Side-chain replacements in a minibinder against a DUF4174 domain-containing protein

The target is a DUF4174 domain-containing protein from Bacteroidota.

Target sequence: MKKIALILLTALSISANAQTKQSNMKEQKNYTIMLLMNATAKWLSLNRAERSAFFEKEVIPIFSKVGENTKINLYDSEYFHSSVSDFMIINTTHLDEYELIIELLRDTKIYGAPYFDIKDIIIGQENLFESFNEKFKSFN

Starting binder, 69 residues: MTFAELFARYEAAEDPEEESLLLRMLNVFFKVKLGILPPPEDVALLTAEGLTYDGFDEEDREVMRRALQ

Here is the predicted structure of the unmutated complex.
Amino acid sequence: MKKIALILLTALSISANAQTKQSNMKEQKNYTIMLLMNATAKWLSLNRAERSAFFEKEVIPIFSKVGENTKINLYDSEYFHSSVSDFMIINTTHLDEYELIIELLRDTKIYGAPYFDIKDIIIGQENLFESFNEKFKSFN
Amino acid sequence: MTFAELFARYEAAEDPEEESLLLRMLNVFFKVKLGILPPPEDVALLTAEGLTYDGFDEEDREVMRRALQ
């Protein structure tokens, strides 16, 4: 009973991940990067219009330089964490596109003013239940 | 060695221990490029392997030096 229920739950995950599996072949592994940042006094001194102008002029162009293999999302976390005010999630199958993002960010006031203290990065690979279920496919 | 060379070695690695080591080395590169001090044990590992990054500028090399202090 419990093994069957576990298999059924992971089988549902496998169905969703099966469509992703083709893009997650070894040469196209999916990486998730969390870029953890904390707003500086310089950033906080900007008004809303200034922050919006900076985002449109210097940040959005970086996102447009990576192709469809990379997705970037920004998150406001200042109400949820005392030392991380914002974080960026980068999902990519191409770590060279991530490397390009890093180089471009270094050239902006995010890094240069700085507007944000970059606290840490965390890089991970999707933990696919498919690998786990392949070991249990002895149920043929 | 360059980022591209390190990344190619990571993609080609078949041994899980080697793959993990190479990912740690890639992570040093990413941290240094963002001015984040990498773990000193990872920097020491790079040194012990005789590995250098050709794409590091003087700012990057200073981050590496600070990580070992």
């Amino acid at each position: 009973m419990k093994k069957i229920a576990l298999i059924l739950l992971t089988a549902l995950s496998i169905s969703a991940n099966a469509q992703t599996k083709q893009s997650n072949m070894k040469e196209q592994k999916n990486y998730t990067i969390m870029l953890l940042m904390n707003a500086t006094a310089k950033w906080l001194s900007l008004n809303r219009a200034e922050r919006s102008a900076f985002f449109e002029k210097e940040v959005i162009p970086i996102f447009s330089k990576v192709g469809e293999n990379t997705k970037i999302n920004l998150y406001d976390s200042e109400y949820f964490h005392s030392s991380v005010s914002d974080f960026m999630i980068i999902n990519t199958t191409h770590l060279d596109e991530y490397e390009l993002i890093i180089e471009l960010l270094r050239d902006t006031k995010i890094y240069g003013a700085p507007y944000f203290d970059i606290k840490d990065i965390i890089i991970g690979q999707e933990n696919l239940f498919e690998s786990f279920n392949e070991k249990f496919k002895s149920f043929n | 060695m360059t980022f591209a060379e390190l990344f190619a070695r990571y993609e080609a690695a078949e041994d899980p221990e080697e793959e993990s080591l190479l990912l740690r080395m890639l992570n040093v590169f990413f941290k240094v490029k963002l001015g984040i001090l990498p773990p000193p044990e990872d920097v020491a590992l790079l040194t012990a392997e005789g590995l250098t990054y050709d794409g590091f500028d003087e700012e990057d090399r200073e981050v590496m030096r600070r990580a070992l202090q």

All structures and binding outcomes here are computed predictions, and none has been checked by experiment.

Leu23→Trp/Lys31→Met/Lys33→Glu likely gives a far poorer binder than the parent sequence, the best design so far and here the starting one. In the parent, binder Lys31 and Lys33 form salt bridges with target Asp120 and Glu103 respectively, while Leu23 only grazes target Gln125. The variant cannot be placed reliably on the target. Removing both positive charges and putting an acid beside Glu103 is a plausible cause, but the three replacements cannot be judged separately.

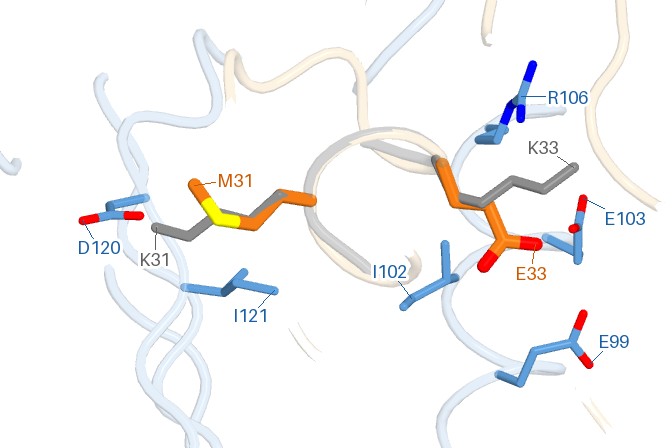
Lys33→Glu and Lys31→Met laid onto the parent's pose near target Glu103, Arg106 and Asp120, with old side chains gray, new ones orange and target residues blue. These views use one predicted model apiece and draw its polar contacts as dashes; the description keeps to bonds found in a majority of the models.

The Phe30→Arg variant looks, in the prediction, like a much worse binder than the parent sequence. Phe30, on the binder's second helix, lies against target Tyr98, Glu99, Ile102, Ile121 and Ile123. With arginine no dependable pose emerges, probably because this largely nonpolar patch suits an aromatic ring better than a flexible, charged side chain.

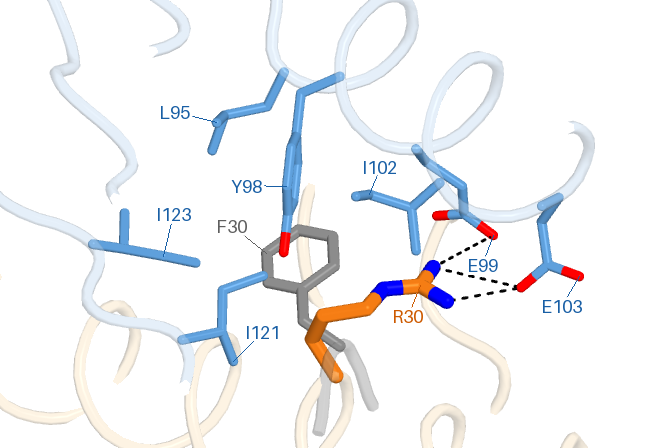
Phe30→Arg among target Tyr98, Glu99, Ile102, Ile121 and Ile123.

Phe30→Asn/Leu34→Gln/Asp60→Phe is a large predicted regression from the parent sequence. Besides removing the ring, it puts a polar amide where binder Leu34 meets target Ile102 and Ile118, and deletes the salt bridge from binder Asp60 to target Arg106. The bound arrangement is uncertain, and any of these losses could contribute.

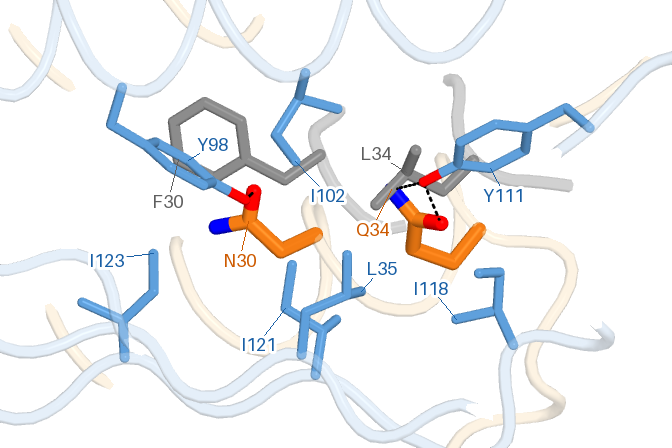
Leu34→Gln and Phe30→Asn near target Tyr98, Ile102, Ile118 and Ile121.

Following Leu26→Tyr, the complex shows impaired binding in the model, so the starting design remains the parent. Leu26, on the binder's second helix, only brushes target Leu95. The larger tyrosine may not fit there, but without a trustworthy pose for the variant, the contacts cannot establish why it fares worse.

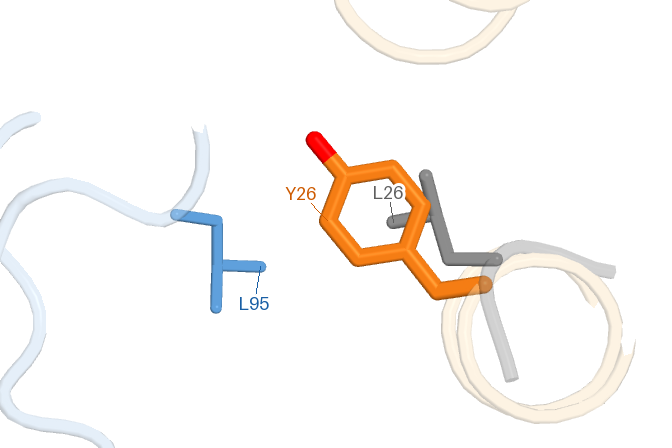
Leu26→Tyr laid onto the parent's pose beside target Leu95.

Introducing Lys33→Arg increases the binder's predicted affinity, and this variant becomes the parent sequence. Like lysine, the arginine forms a salt bridge with target Glu103 and a backbone hydrogen bond with target Arg106, despite the neighbouring positive charge. Its packing moves from Glu103 to Arg106, while binder Lys31 loses touch with target Ile121. Flat guanidinium groups can stack against each other when an acid is nearby, which may explain the gain.

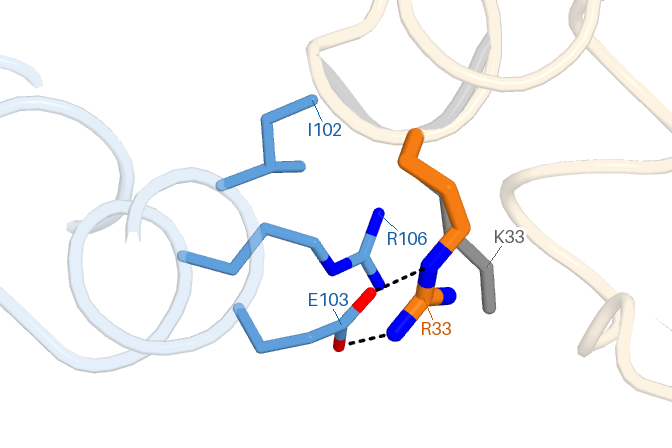
Lys33→Arg with target Ile102, Glu103 and Arg106, the old binder laid onto the new pose.

Phe30→Val likely makes a far poorer binder than the new parent sequence. The parent's ring reaches target Tyr98, Glu99, Ile102 and Ile123, whereas the variant finds no convincing position. Valine is nonpolar but short and less suited to a helix, which suggests that hydrophobicity alone is not enough here.

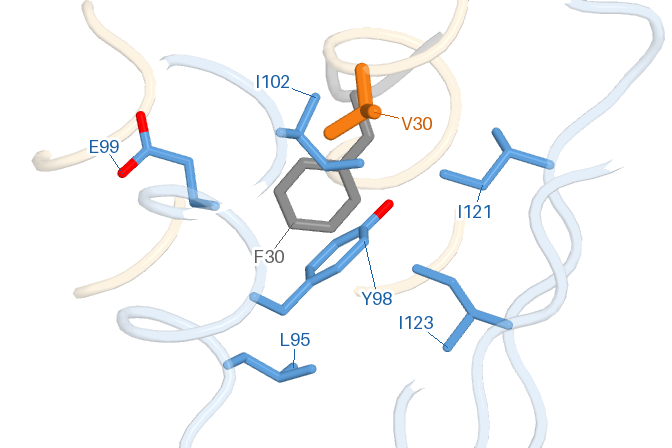
Phe30→Val facing target Tyr98, Glu99, Ile102 and Ile123.

The Phe7→Leu/Glu11→Gln/Leu34→Met variant is predicted to be a better binder than the parent sequence, and all three replacements are carried forward. On the binder's first helix, Leu7 keeps the contacts phenylalanine had with target Leu95 and Asp96, and position 11 has no lasting contact before or after. Binder Met34 retains target Ile102 and Ile118 and adds Ile121, although binder Phe30 loses target Ile102 and Ile123. The flexible methionine may fit this isoleucine cluster better, but its contribution is not isolated.

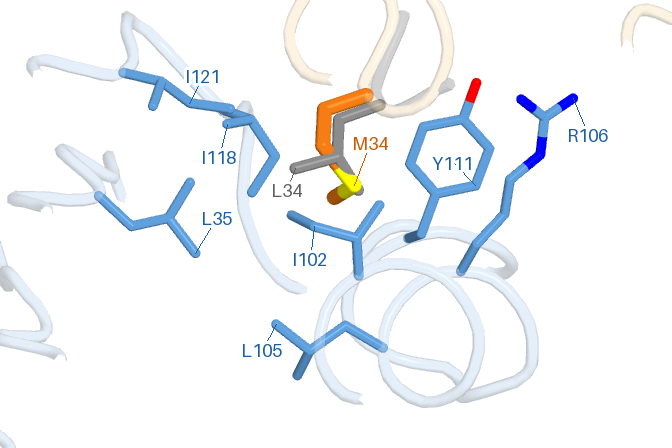
Leu34→Met among target Ile102, Ile118 and Ile121.

Phe3→Tyr/Tyr10→Phe/Glu59→Ile is computed as a large regression from the parent sequence. Binder Tyr3 gains a hydrogen bond to target Glu99 but gives up Asp96. Binder Phe10 still rests on target Tyr31 and Leu95 but lacks the hydroxyl to bond with Tyr31. On the binder's fourth helix, Ile59 loses the salt bridge to target Arg106 and the hydrogen bond to Tyr111. These polar losses may outweigh new contacts elsewhere with target Ile121 and Ile123, though no one replacement can be blamed.

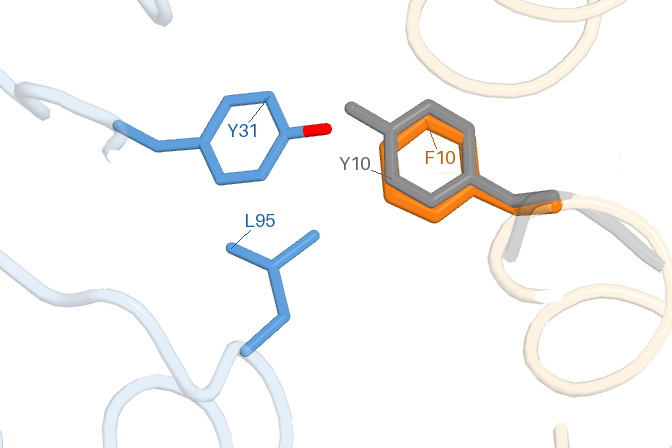
Tyr10→Phe with target Tyr31 and Leu95, the old binder laid onto the new pose.

Following Phe30→His, modelled binding is weaker than that of the parent sequence. Histidine keeps the packing against target Tyr98 and Glu99, hydrogen bonds to both and reaches Ile102, while binder Phe3 loses target Asp96. These mostly richer contacts do not explain the decline. One possibility is that burying a polar ring costs more than its hydrogen bonds return.

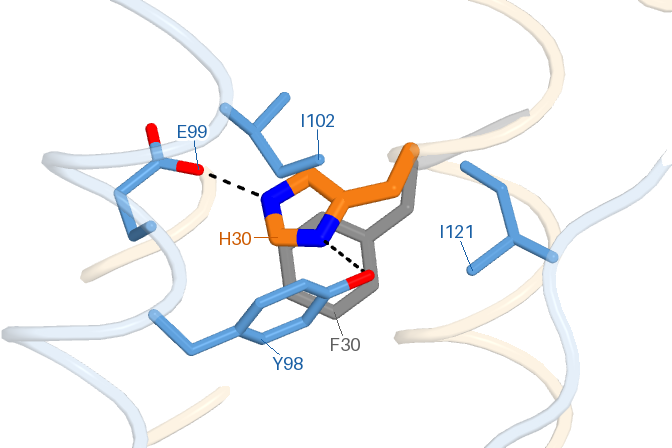
Phe30→His with target Tyr98, Glu99 and Ile102, the old binder laid onto the new pose.

Introducing Asp57→Glu into the parent sequence decreases its expected affinity. Either acid in this binder loop forms a salt bridge with target Arg106, and binder Phe30 even regains target Ile123. The contacts offer no clear cause, though the longer side chain may be more costly to hold in place.

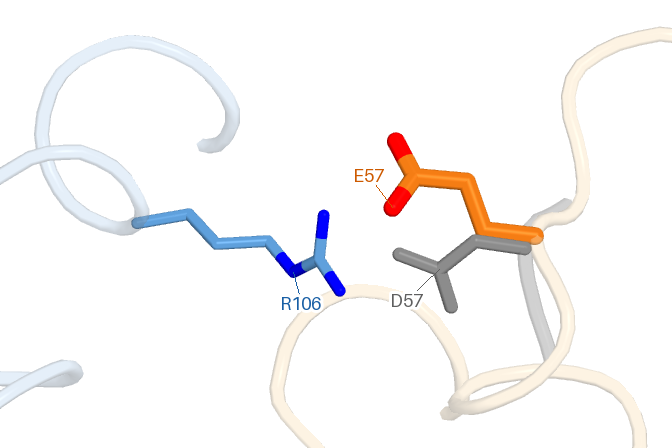
Asp57→Glu beside target Arg106.

Phe30→Arg, now made in the current parent sequence, likely yields a far poorer binder. This time there is a pose to inspect: arginine keeps target Tyr98 and exchanges contact with Glu99 for a salt bridge to Glu103. Meanwhile, binder Asp57 loses its bridge to target Arg106, and binder Phe3 leaves target Asp96. A further charge pair with Glu103, already engaged by binder Arg33, apparently cannot substitute for the ring.

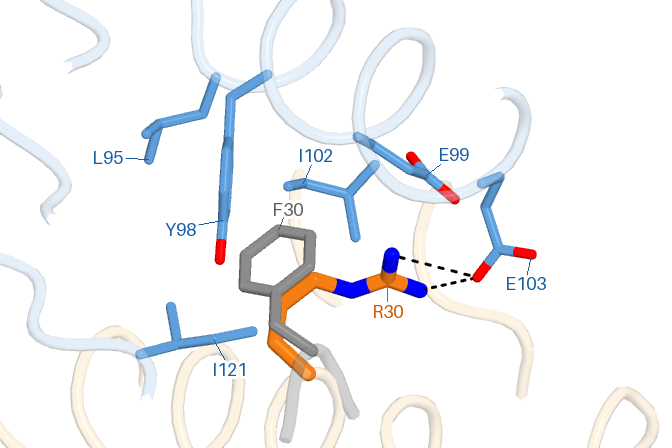
Phe30→Arg near target Tyr98, Glu99 and Glu103.

The Arg33→Glu variant looks like a much worse binder than the parent sequence in the model. The backbone hydrogen bond to target Arg106 survives, but the salt bridge to Glu103 is gone, and the new acid sits close to both target Glu99 and Glu103. The binder shifts, and its Glu59 no longer pairs with Arg106. Losing an attraction and adding repulsion probably both contribute.

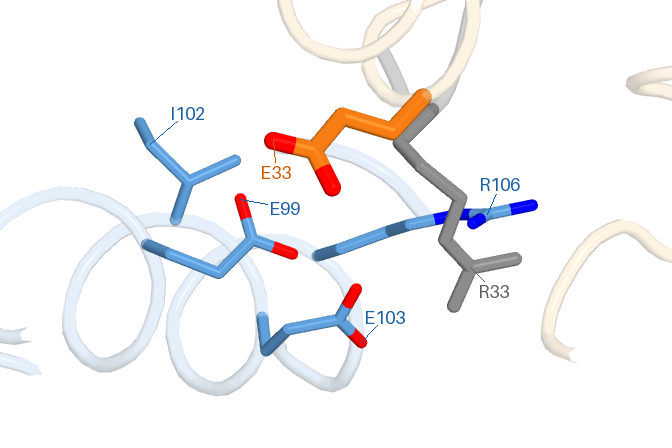
Arg33→Glu near target Glu99, Ile102, Glu103 and Arg106.

Arg33→Ser amounts to a large predicted step back from the parent sequence. Serine keeps only the backbone hydrogen bond to target Arg106, losing the packing there and the bridge to target Glu103. Binder Glu59 again loses its salt bridge. Since a neutral residue also fares badly, the position seems to need a long, positive side chain, beyond simply avoiding an acid.

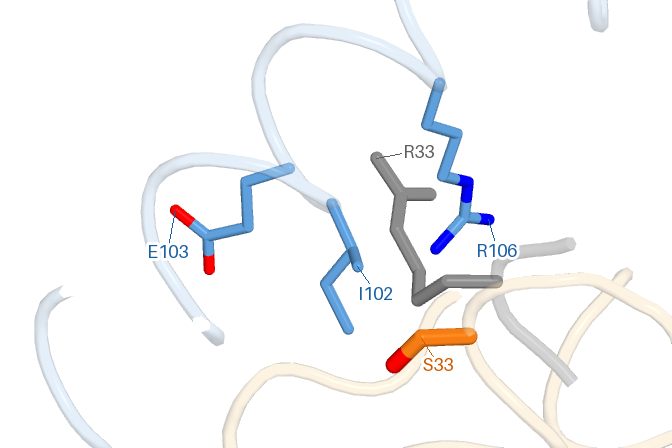
Arg33→Ser near target Ile102, Glu103 and Arg106.

Following Ile36→Val, the complex shows improved predicted binding, and the variant becomes the parent sequence. In the loop after the binder's second helix, valine touches the same target strand residues as isoleucine: Ile118, Asp120 and Ile121. Binder Phe29 and Lys31 regain contact with target Glu99 and Ile121 respectively. Trimming a methyl group may let the adjoining helix settle more closely.

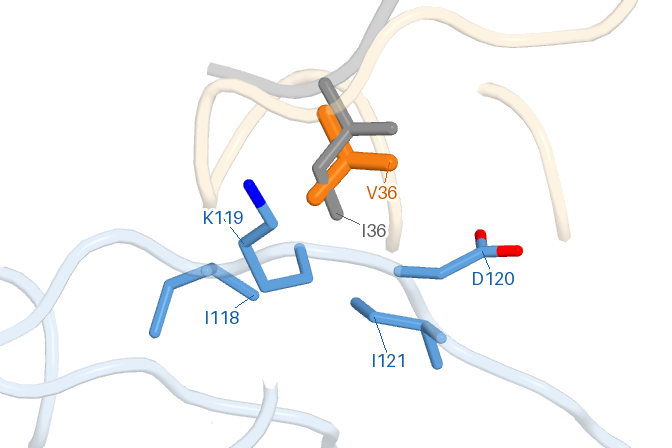
Ile36→Val against target Ile118, Asp120 and Ile121.

Introducing Phe30→His into this new parent sequence lowers its computed affinity. Histidine again adds hydrogen bonds to target Tyr98 and Glu99 and contact with Ile102, while binder Phe29 comes away from Glu99. The cause is not evident from the contacts, but the same result in two backgrounds supports a preference for a nonpolar ring.

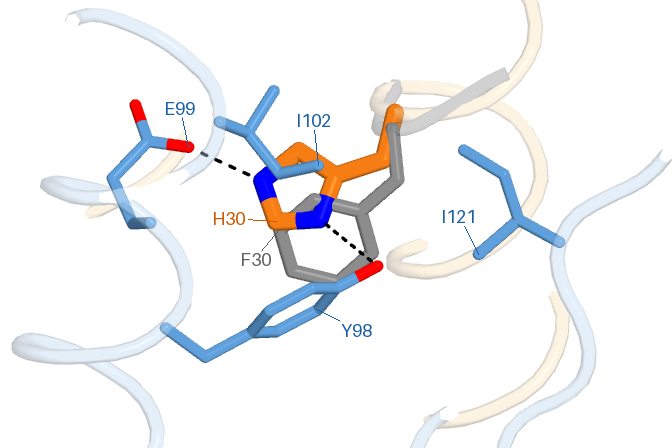
Phe30→His near target Tyr98, Glu99, Ile102 and Ile121, the old binder laid onto the new pose.

Tyr10→Asn likely gives a poorer binder than the parent sequence. Asparagine preserves the hydrogen bond to target Tyr31 but loses contact with Leu95, and its backbone hydrogen bond is to target Lys29 instead of Lys26. Binder Gln11, Ala13 and Glu19 also gain contacts with Lys29. These apparently do not make up for tyrosine's ability to pack and hydrogen bond at once.

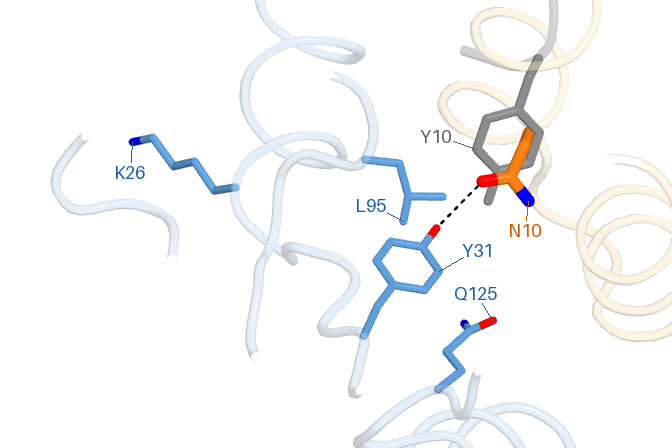
Tyr10→Asn among target Lys26, Tyr31, Leu95 and Gln125.

The Gly35→Met variant looks, by prediction, like a worse binder than the parent sequence. This binder loop glycine only skims target Tyr111, and methionine hardly reaches target Arg106, while binder Glu59 stops packing against Tyr111. The side chain adds little interface and may disturb a turn that relies on glycine's backbone freedom.

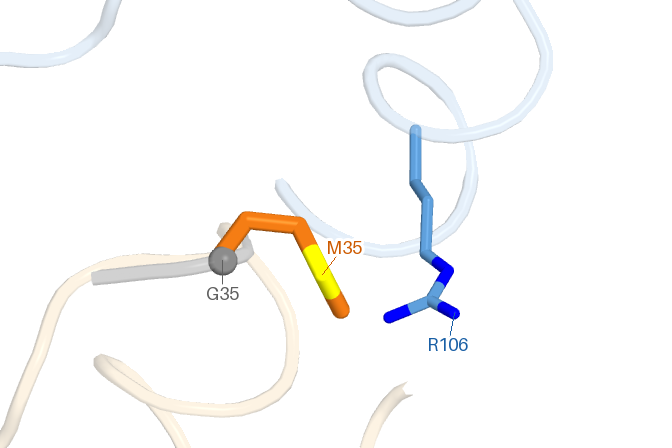
Gly35→Met beside target Arg106, the old binder laid onto the new pose.

Phe29→His is a predicted improvement on the parent sequence and is kept. On the binder's second helix, histidine maintains the ring's contact with target Glu99 and adds a hydrogen bond to it, with no other contacts changing. Unlike its neighbour at position 30, this residue has an acid as its only partner, which may be why a polar ring suits it.

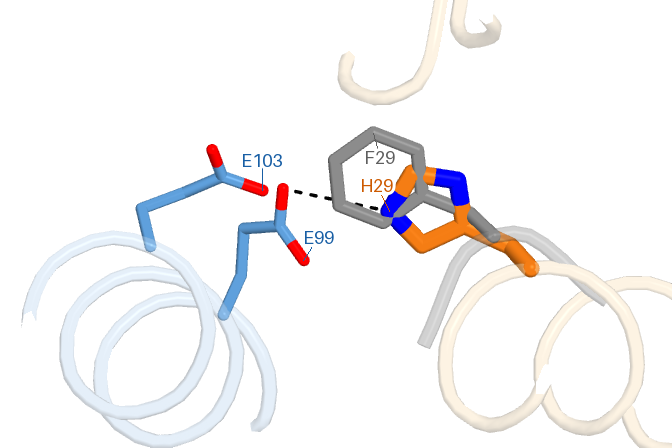
Phe29→His beside target Glu99 and Glu103.

This last variant is the best design overall, carrying Phe7→Leu/Glu11→Gln/Phe29→His/Lys33→Arg/Leu34→Met/Ile36→Val. It is predicted to bind far better than the starting design, and its interface is modelled with confidence.

Final sequence: MTFAELLARYQAAEDPEEESLLLRMLNVHFKVRMGVLPPPEDVALLTAEGLTYDGFDEEDREVMRRALQ

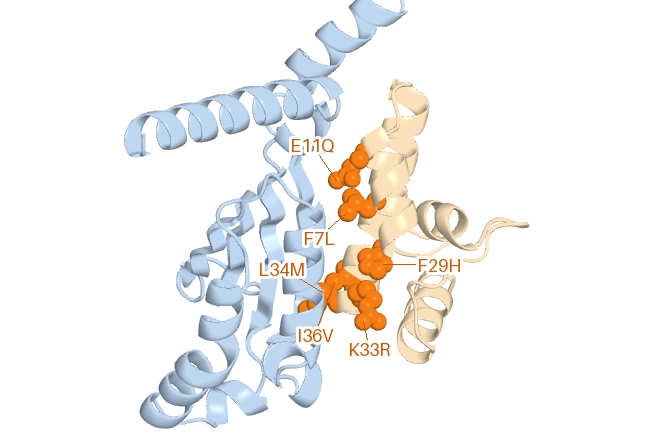
The whole final complex, with the target pale blue, the binder pale orange and side chains that differ from the start as orange spheres.

The predictions favor an interface centred on the binder's second helix and the loop after it. Position 30 does best as phenylalanine against target Tyr98 and Glu99, position 33 as arginine between target Glu103 and Arg106, and position 29 as a ring that can hydrogen bond to target Glu99. The target's Ile102, Ile118 and Ile121 are covered by nonpolar side chains at binder positions 34 and 36. Valine is preferred to isoleucine at 36, whereas Met34 is supported only together with Leu7 and Gln11.

Around this centre, the favored design has binder Tyr10 bonding to target Tyr31 and resting on Leu95, and binder Asp57, Glu59 and Asp60 surrounding target Arg106. It also pairs binder Lys31 with target Asp120, and binder Glu19 with target Lys26 and Lys29. Of these charged positions, only 57 is tested alone, and there the shorter acid is preferred.

The predictions argue most strongly against arginine or valine at binder position 30 and against glutamate or serine at 33. They also disfavor histidine at 30, asparagine at 10, and added bulk at 26 or 35. An extra hydrogen bond or salt bridge is not enough reason to give up the binder's aromatic packing at positions 10 and 30.